The target is the host attachment protein from Paracoccaceae, and the stretch used here may be only one domain of it.

Target sequence: MALLAKGIWIIAAGGERALFLENIGTPDKPKLSLHERAESDGTDMELADRPGRMQDTGKQQLSAMEMTDHDQLARDRFAAQVAAKINKLVTKKGIGRLIVVAPPHTLSVLRSEISDAARKTIMAEIDKDLTHHPLEKIGALVAADIDPL

Starting binder, 92 residues: SEEDEERKDYKEAFKFYEPKFKKLLKKFRKGKGSEKEYKLLKKLQIMLNFILVSFRKYPNEKDDIDEETMKKIKKLLDQYSKEAKAYEKANQ

Predicted structure:
């Protein structure tokens, strides 16, 4: 059974990019229309300098783990921004059926930040980053992933 | 209309898949579900959720069967949430 009906929206998110898509085609031949592309403000990775970490010797040490922590914080902030946009779409555009596609950690943040109203519209969650595929491919991959057979 | 046809298709799908979903849920409630069966349970849950969300989009106030169907699906999805949470915790 082809489930990706016309008018269903797909929110495809990664750590730094999100695509807000609507299927304007049929379930058998999906055609995704791009309404908005959101990107992380990569230059707005303000390294939260931690002044207390510069004590004692006057030396600064940044480890790969500390840089990984800053990258994750930026991804978390971006996921929260995506959740806020989803909440606005549900309340202001009256969108009734959503599919969310994102890596597991991004999904976790989205779940914690979306409203109850938005949560009731989510038909499926797919734990993949599809944001770098052409729209036609995203439609085909989502349709295949949600089919029970 | 296309909406009426879609709604009929969802009713038939629910009638076909409801017993399969209940059987799997019972297995996970007993702590006996496999990973393969969990993947199937998740896919069936996606279909049930599609049906529920779609009925909310196409309300038919004069069809009490639709209302009863939505109540059944919501109850099954609530049970699924409990079992999925327990399974994932136990297998993390």
């Amino acid at each position: 059974m082809a489930l990706l009906a016309k008018g269903i929206w797909i929110i495809a998110a990664g750590g730094e990019r999100a695509l807000f898509l609507e299927n304007i085609g049929t379930p058998d031949k999906p055609k995704l229309s791009l309404h908005e592309r959101a990107e992380s403000d990569g230059t707005d990775m303000e390294l939260a300098d931690r002044p207390g970490r510069m004590q004692d010797t006057g030396k600064q040490q940044l480890s790969a783990m500390e840089m990984t922590d800053h990258d994750q914080l930026a991804r978390d902030r971006f996921a929260a921004q995506v959740a806020a946009k989803i909440n606005k779409l549900v309340t202001k555009k009256g969108i009734g059926r959503l599919i969310v596609v994102a890596p597991p950690h991004t999904l976790s943040v989205l779940r914690s930040e979306i409203s109850d109203a938005a949560r009731k519209t989510i038909m499926a969650e797919i734990d993949k980053d599809l944001t770098h595929h052409p729209l036609e491919k995203i439609g085909a991959l989502v349709a295949a992933d949600i089919d029970p057979l | 209309s296309e909406e009426d046809e879609e709604r009929k298709d969802y009713k038939e799908a629910f009638k076909f898949y409801e017993p399969k979903f209940k059987k799997l849920l019972k297995k996970f409630r007993k702590g006996k579900g496999s990973e393969k069966e969990y993947k199937l349970l998740k896919k069936l849950q996606i279909m049930l959720n599609f049906i529920l969300v779609s009925f909310r989009k196409y309300p038919n106030e004069k069809d009490d069967i639709d209302e009863e169907t939505m109540k059944k699906i919501k109850k099954l999805l609530d049970q699924y949430s409990k079992e999925a949470k327990a399974y994932e915790k136990a297998n993390q």

Every structure described here is modelled, and every effect on binding is a computed judgement from how a structure prediction model rates the interface; nothing is measured.

The first variant is Met47Lys. Met47 lies on the binder's second helix, where its side chain rests against the target's Pro148. With the swap, the predicted association of this binder with the target seems to deteriorate, and the starting design remains the current lead. The model does not place Lys47 reliably, so no new contact can be read. A likely reason is that a charged side chain is a poor replacement for a greasy one beside a proline.

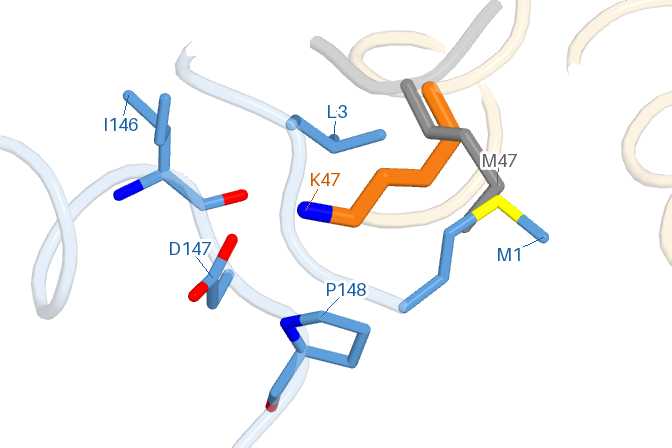
Met47Lys, with the old side chain in gray, the new one in orange and target residues Met1, Leu3, Ile146, Asp147 and Pro148 in blue. Throughout, dashed lines are the polar contacts of just the one model drawn; the discussion ignores those that don't recur across predictions.

Next comes Phe50Ile, one turn further along the same helix. Phe50 sits among the target's Leu3, Ile8, Met123 and Ile146. The Phe50Ile variant is predicted to bind the target more tightly than the running best, and it becomes the current lead. Ile50 keeps Leu3, Met123 and Ile146 but gives up Ile8. Elsewhere, the binder's Tyr17 gains Pro148 while Tyr10 loses Met1. Perhaps a smaller side chain that is still hydrophobic suits this pocket better than a bulky ring.

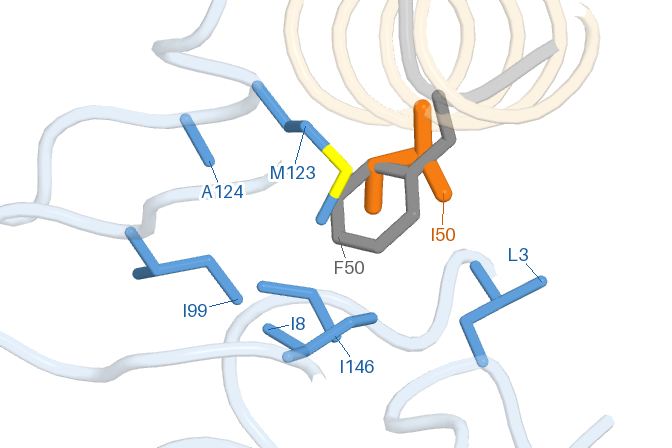
Phe50Ile beside target residues Leu3, Ile8, Ile99, Met123, Ala124 and Ile146.

Ile50Ala trims the same position further, starting from the contacts with Leu3, Met123 and Ile146. The interface with the target after this swap is plausibly less stable by prediction, and Ile50 stays in the current lead. Ala50 still meets Leu3 and Met123 but no longer Ile146, and the binder's Val53 loses its contact with Arg97. The likely reason is size: a methyl group fills too little of the space.

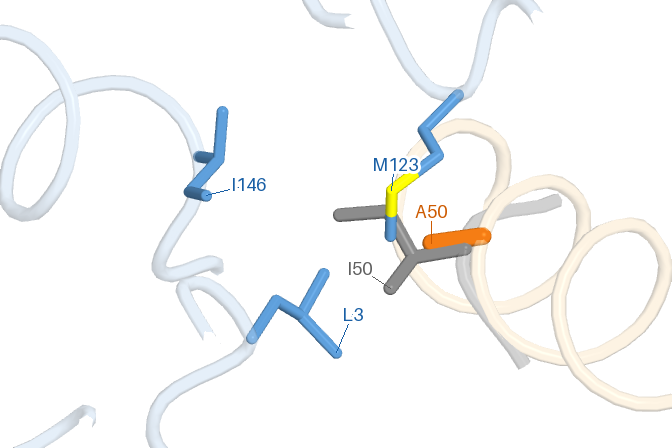
Ile50Ala beside target residues Leu3, Met123 and Ile146.

Val53Ala shortens a neighbor on the same helix. Val53 touches the target's Arg97, Thr121 and Met123. To sum up the predicted effect in a word, it is worse, and by a large margin; the current lead stands. The model gives Ala53 no dependable position. Here too the loss of hydrophobic bulk is the probable cause, since alanine has less surface to offer those three residues.

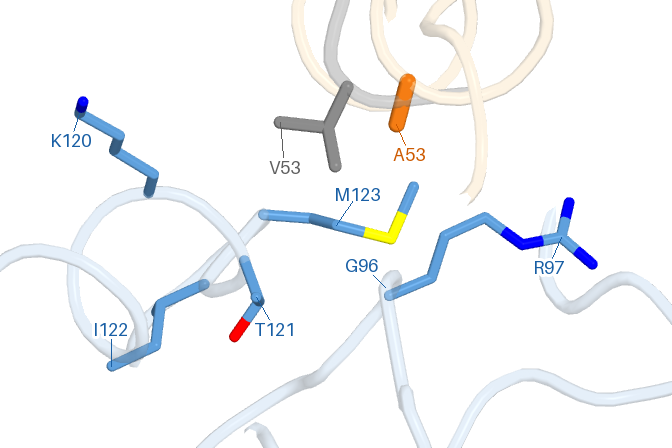
Val53Ala beside target residues Gly96, Arg97, Lys120, Thr121, Ile122 and Met123.

Ala13Glu moves to the first helix, where the small Ala13 lies against the target's Met1. For this binder, the swap is predicted to hinder binding severely, so Ala13 is retained. Where Glu13 would go is uncertain in the model. Glutamate is both larger than alanine and charged, and either property could be unwelcome against a methionine.

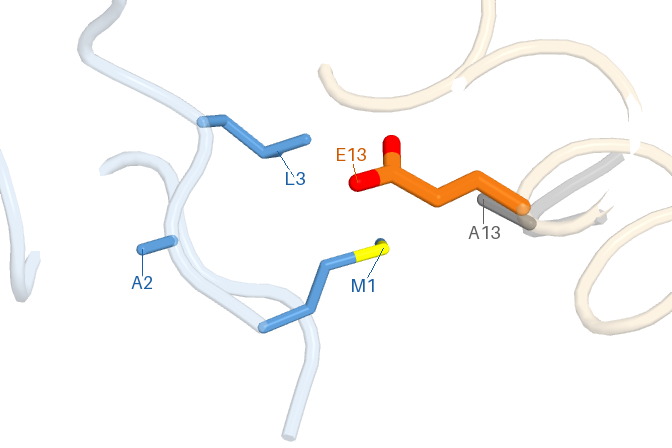
Ala13Glu, the variant laid onto the earlier design's pose, with target residues Met1, Ala2 and Leu3.

Lys43Tyr returns to the second helix. The side chain of Lys43 hydrogen-bonds to the backbone of the target's Asp147 and also lies along Pro148. Our calculations indicate that the swap strongly disfavors complex formation with the target, and the current lead does not change. The binder now docks in a different pose, with Tyr43 hydrogen-bonding to the backbone of Leu3 and touching Leu3, Ile99, Met123 and Ile146. A large aromatic ring may favor this greasier surface over the spot that lysine occupied.

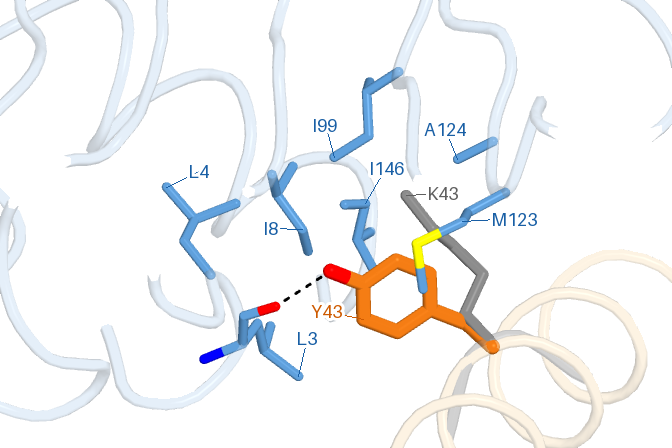
Lys43Tyr, with the old binder laid onto the new pose, beside target residues Leu3, Leu4, Ile8, Ile99, Met123, Ala124 and Ile146.

Asn49Arg replaces a side chain that hydrogen-bonds to the backbone of the target's Ile122 and Met123. With this swap, the predicted association of the binder with the target seems to hold, and with no gain the current lead keeps Asn49. Arg49 drops both hydrogen bonds but lies against Met123. Meanwhile, the binder's Tyr10 regains Met1 and Tyr17 loses Pro148. The long arginine side chain possibly makes up in contact what it gives up in hydrogen bonding.

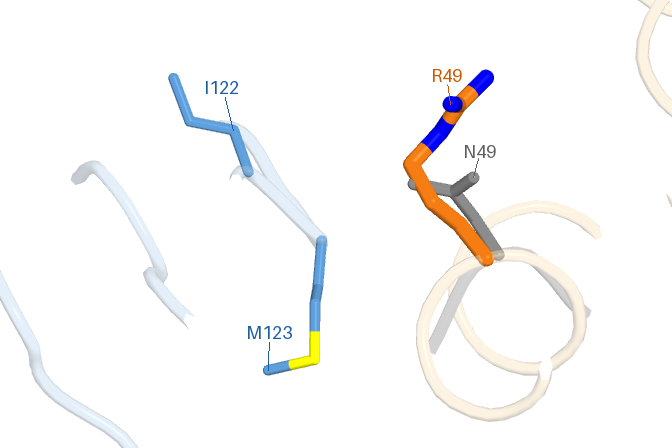
Asn49Arg beside target residues Ile122 and Met123.

Leu44Lys alters another second-helix residue, one that rests on the target's Pro148. The Leu44Lys variant is predicted to bind the target much less tightly than the running best, which therefore keeps Leu44. Lys44 has no trustworthy placement. As with Met47Lys, putting a charge where a hydrophobic side chain meets Pro148 is the probable fault.

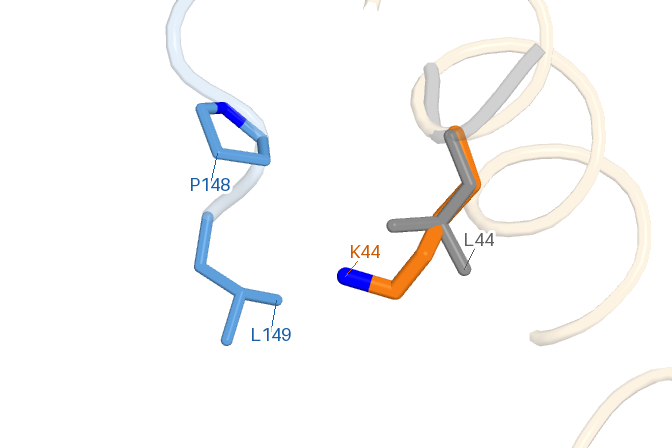
Leu44Lys beside target residues Pro148 and Leu149.

Glu6Tyr, on the first helix, removes a salt bridge to the target's Arg97. By prediction, the interface after the swap is plausibly as stable as before, and the current lead goes on with Glu6. Tyr6 settles against Ala5 and Pro27 instead. The binder's Glu2 gains a salt bridge with the target's Lys6, and Tyr10 gains Met1 and a hydrogen bond to the backbone of Leu3, whereas Tyr17 loses Pro148 and Ser54 its hydrogen bond to Arg97. Aromatic contact may be offsetting the lost charge pairing.

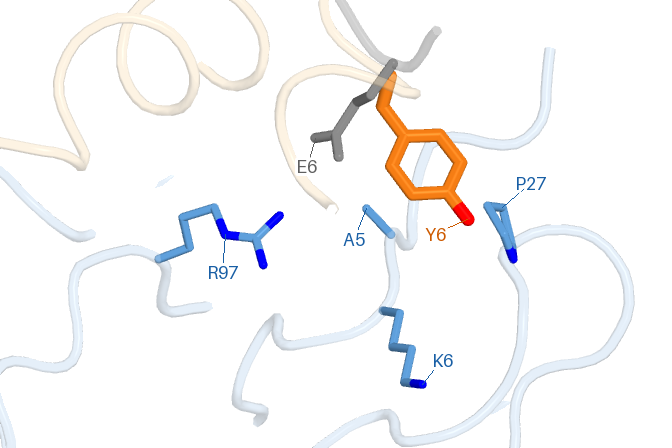
Glu6Tyr beside target residues Ala5, Lys6, Pro27 and Arg97.

The next variant combines three swaps: Asp9Leu and Tyr17Phe on the first helix, and Glu61Pro in a loop. Of the old residues, only Tyr17 has a steady contact, with the target's Pro148. In a word, the combination is predicted to be better, and all three swaps enter the current lead. Phe17 reaches Met1, Pro148 and Leu149; Leu9 just grazes Ala2; Pro61 touches nothing steadily. The binder's Glu6 gains Ala5, and Tyr10 gains Leu3 along with a hydrogen bond to its backbone. Losing a polar hydroxyl may suit Phe17's greasy surroundings, but the three effects cannot be separated.

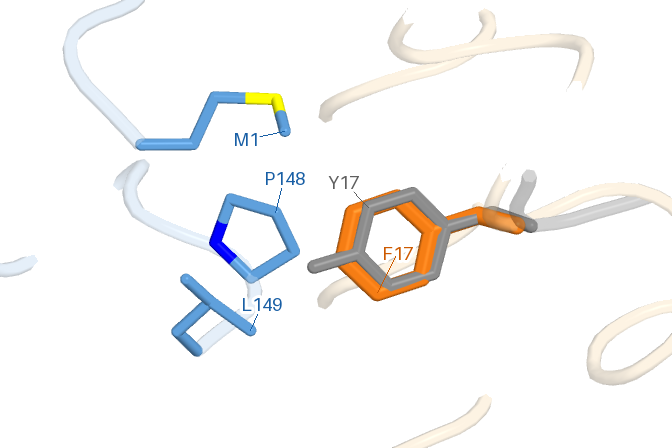
Tyr17Phe beside target residues Met1, Pro148 and Leu149.

Leu40Lys, Ile46Arg and Val53Phe then come together on the second helix. Leu40 has a slight contact with the target's Pro148, Ile46 lies on Ile146, and Val53 touches Arg97, Thr121 and Met123. For this binder, the trio is predicted to hinder binding badly, and none of it is kept. Lys40 finds no steady partner. Arg46 forms a salt bridge with Asp145 and touches Ala124, while Phe53 meets Lys120, Thr121, Ile122 and Met123 but not Arg97. The binder's Asn49 loses its hydrogen bond to Ile122 and its packing on Met123, and Arg56 its hydrogen bond to the backbone of Lys120. Phe53's extra bulk could contribute, though no single swap can be blamed.

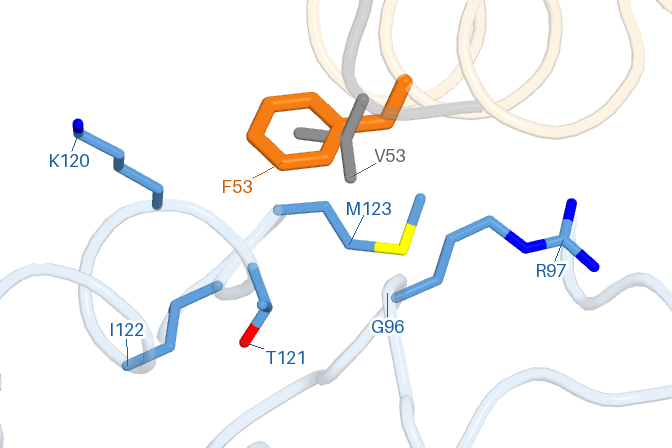
Val53Phe beside target residues Gly96, Arg97, Lys120, Thr121, Ile122 and Met123.

Met47Gln revisits a side chain that now touches both Leu3 and Pro148 of the target. Our calculations indicate that it strongly disfavors complex formation with the target, leaving the current lead as it was. Gln47 keeps both contacts and even adds hydrogen bonds to the backbone of Leu3 and Ile146. However, the binder's Glu6 loses Ala5, and Tyr10 exchanges its contacts with Leu3 for a hydrogen bond to Arg97. A polar side chain may fit poorly in this greasy spot, but the contacts alone do not account for so large a drop.

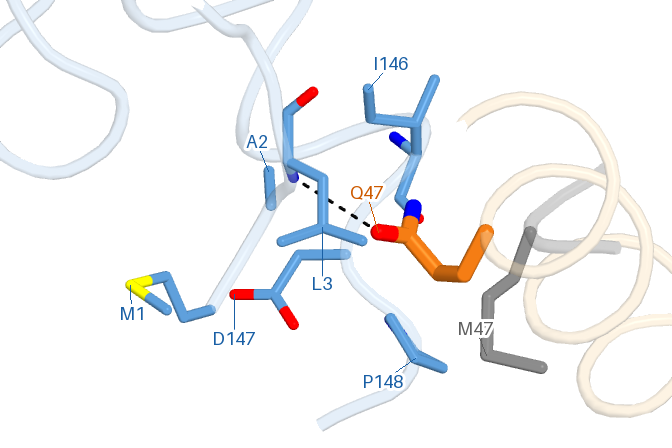
Met47Gln beside target residues Met1, Ala2, Leu3, Ile146, Asp147 and Pro148.

Glu6Lys, Phe17Gln and Ile50Ala form another triple variant. Glu6 pairs with the target's Arg97 and touches Ala5; Phe17 covers Met1, Pro148 and Leu149; Ile50 covers Leu3, Met123 and Ile146. With all three swaps, the predicted association with the target seems to deteriorate greatly, and the current lead is untouched. None of the new side chains is placed with any certainty. Lys6 would bring like charge toward Arg97, and the other two give up hydrophobic surface, but their shares cannot be told apart.

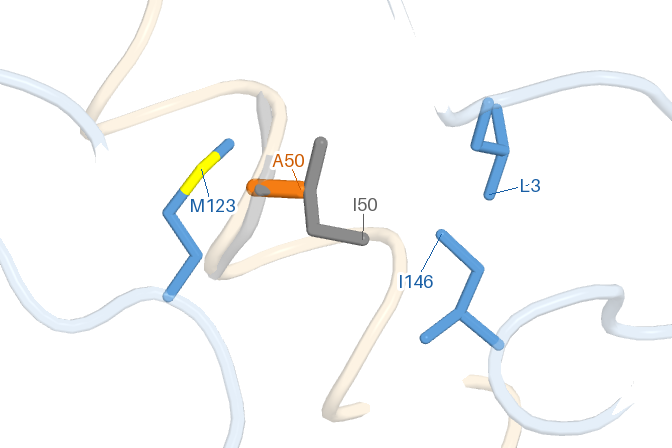
Ile50Ala, the variant laid onto the earlier design's pose, with target residues Leu3, Met123 and Ile146.

Glu6Val, Leu9Tyr and Lys43Ile are tried as a set. Glu6 has the same contacts as before, Leu9 only grazes the target's Ala2, and Lys43 hydrogen-bonds to the backbone of Asp147. The variant is predicted to bind the target far less tightly than the running best, which carries on unaltered. All three new side chains lack a firm position. Neither valine nor isoleucine can replace the polar contacts of the residues they displace, a plausible but unseparated cause.

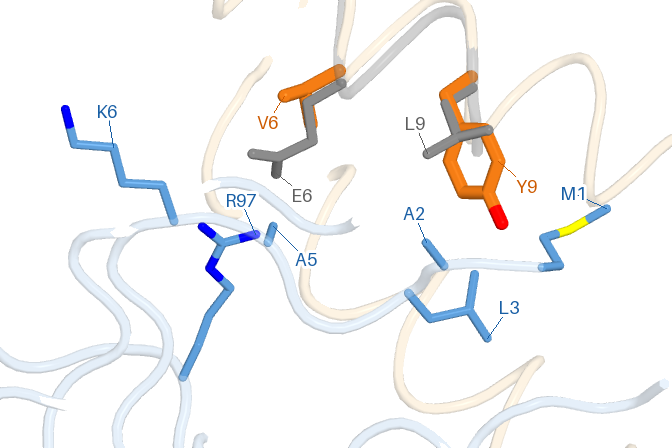
Leu9Tyr and Glu6Val, the variant laid onto the earlier design's pose, with target residues Met1, Ala2, Leu3, Ala5, Lys6 and Arg97.

Phe17Met tests the first-helix aromatic alone, against its contacts with the target's Met1, Pro148 and Leu149. By prediction, the interface after the swap is plausibly much less stable, and Phe17 stays. Met17 has no steady contact. The binder's Phe16 picks up Leu149, Leu44 picks up Pro148 and Met47 picks up Met1, but Asn49 loses Met123, Lys57 loses Gly96 and Tyr58 loses Arg97. Methionine is hydrophobic too, so the missing aromatic ring is the likelier reason.

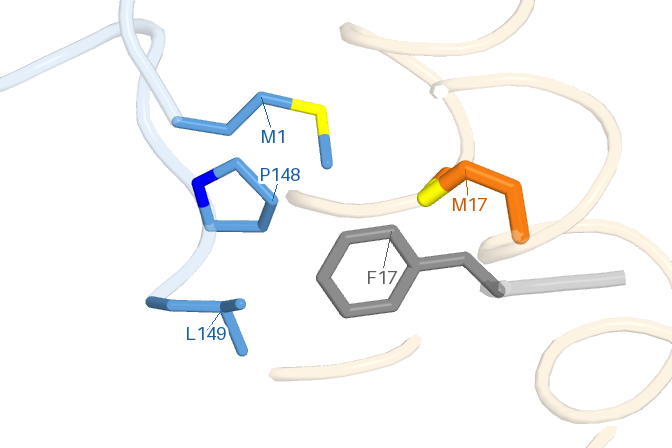
Phe17Met beside target residues Met1, Pro148 and Leu149.

Asn49Asp changes the residue whose side chain hydrogen-bonds to the backbone of Ile122 and Met123 and also touches Met123. Summed up in a word, its predicted effect is worse, and heavily so; the current lead retains Asn49. Asp49 has no clear place in the model. Aspartate is close to asparagine in size, so its negative charge is the probable problem.

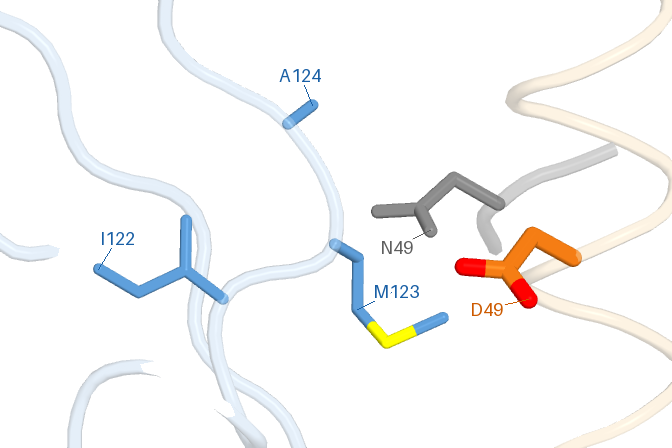
Asn49Asp beside target residues Ile122, Met123 and Ala124.

Ser54Asp replaces a second-helix serine that hydrogen-bonds to the target's Arg97. For this binder, the swap is predicted to help binding, and it joins the current lead. Asp54 forms a salt bridge with Arg97 and lies against it. The binder's Glu6 gives up its own salt bridge to Arg97, gaining Pro27 and a hydrogen bond to the backbone of Lys6, while Asn49 loses its packing on Met123. Opposite charge facing Arg97 is the simplest explanation.

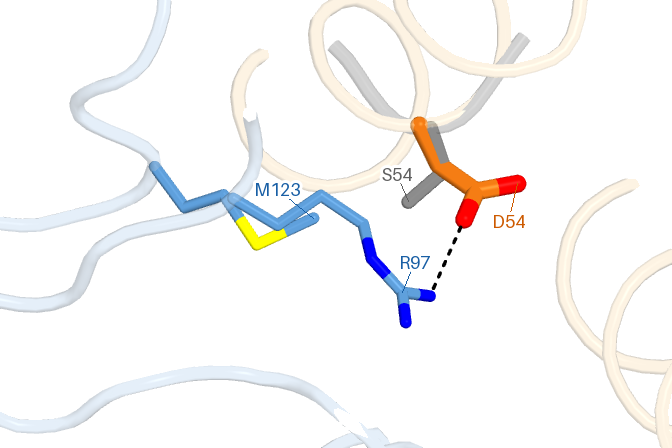
Ser54Asp beside target residues Arg97 and Met123.

Glu2Lys, Leu44Tyr and Val53Leu come as one variant. Glu2, on the first helix, has a salt bridge with the target's Lys6; Leu44 now brushes Pro148 lightly; Val53 touches Arg97, Thr121 and Met123. Our calculations indicate that the set strongly disfavors complex formation with the target, and the current lead holds its place. The model settles none of the three new side chains. Lys2 would set positive charge against Lys6, one likely contributor among swaps that are not tested singly.

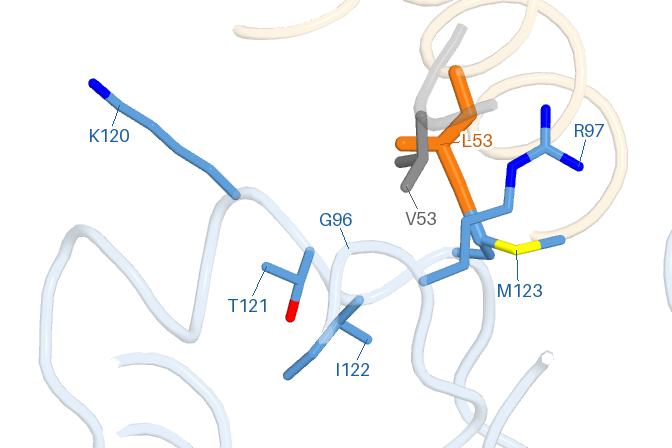
Val53Leu beside target residues Gly96, Arg97, Lys120, Thr121, Ile122 and Met123.

The overall best design is therefore the Ser54Asp variant, which carries Asp9Leu, Tyr17Phe, Phe50Ile, Ser54Asp and Glu61Pro relative to the start and is predicted to bind far more tightly than it.

Final binder: SEEDEERKLYKEAFKFFEPKFKKLLKKFRKGKGSEKEYKLLKKLQIMLNIILVDFRKYPNPKDDIDEETMKKIKKLLDQYSKEAKAYEKANQ

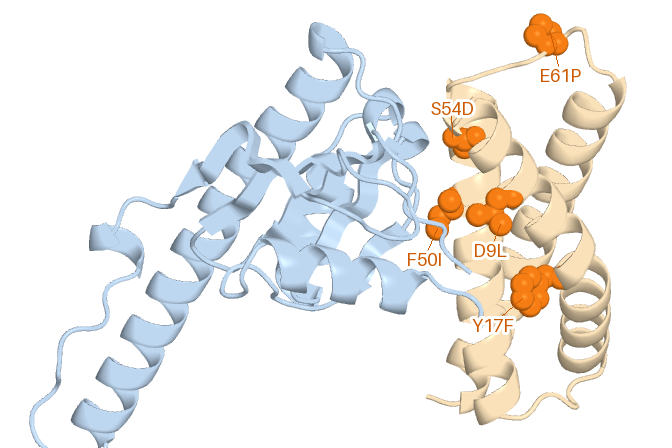
The whole final complex, with the target in pale blue, the binder in pale orange and the side chains that differ from the start as orange spheres.

Taken together, the predictions favor a binder that offers this target a hydrophobic core with charge placed at its edges. On the second helix, position 50 wants a mid-sized hydrophobic side chain against Leu3, Met123 and Ile146: isoleucine is favored over both phenylalanine and alanine. Position 53 wants valine; alanine alone is heavily disfavored, while leucine and phenylalanine fail only in company, so their own effects remain open. Positions 44 and 47, near Pro148, favor leucine and methionine, and lysine is disfavored at either one. On the first helix, position 13 should stay small and uncharged beside Met1, and position 17 favors phenylalanine over methionine against Met1, Pro148 and Leu149.

Polar residues matter where they have a definite partner. Aspartate at 54 suits Arg97, and lysine at 43 suits the backbone of Asp147, where tyrosine shifts the whole pose. Asparagine at 49 serves the backbone of Ile122 and Met123; arginine is tolerated there, but aspartate is not. Position 6 is more forgiving, since tyrosine matches glutamate, and the failures of lysine and valine there come mixed with other swaps. What the predictions advise against is charge in the greasy contacts around Met1 and Pro148, and trimming the side chains that fill the center.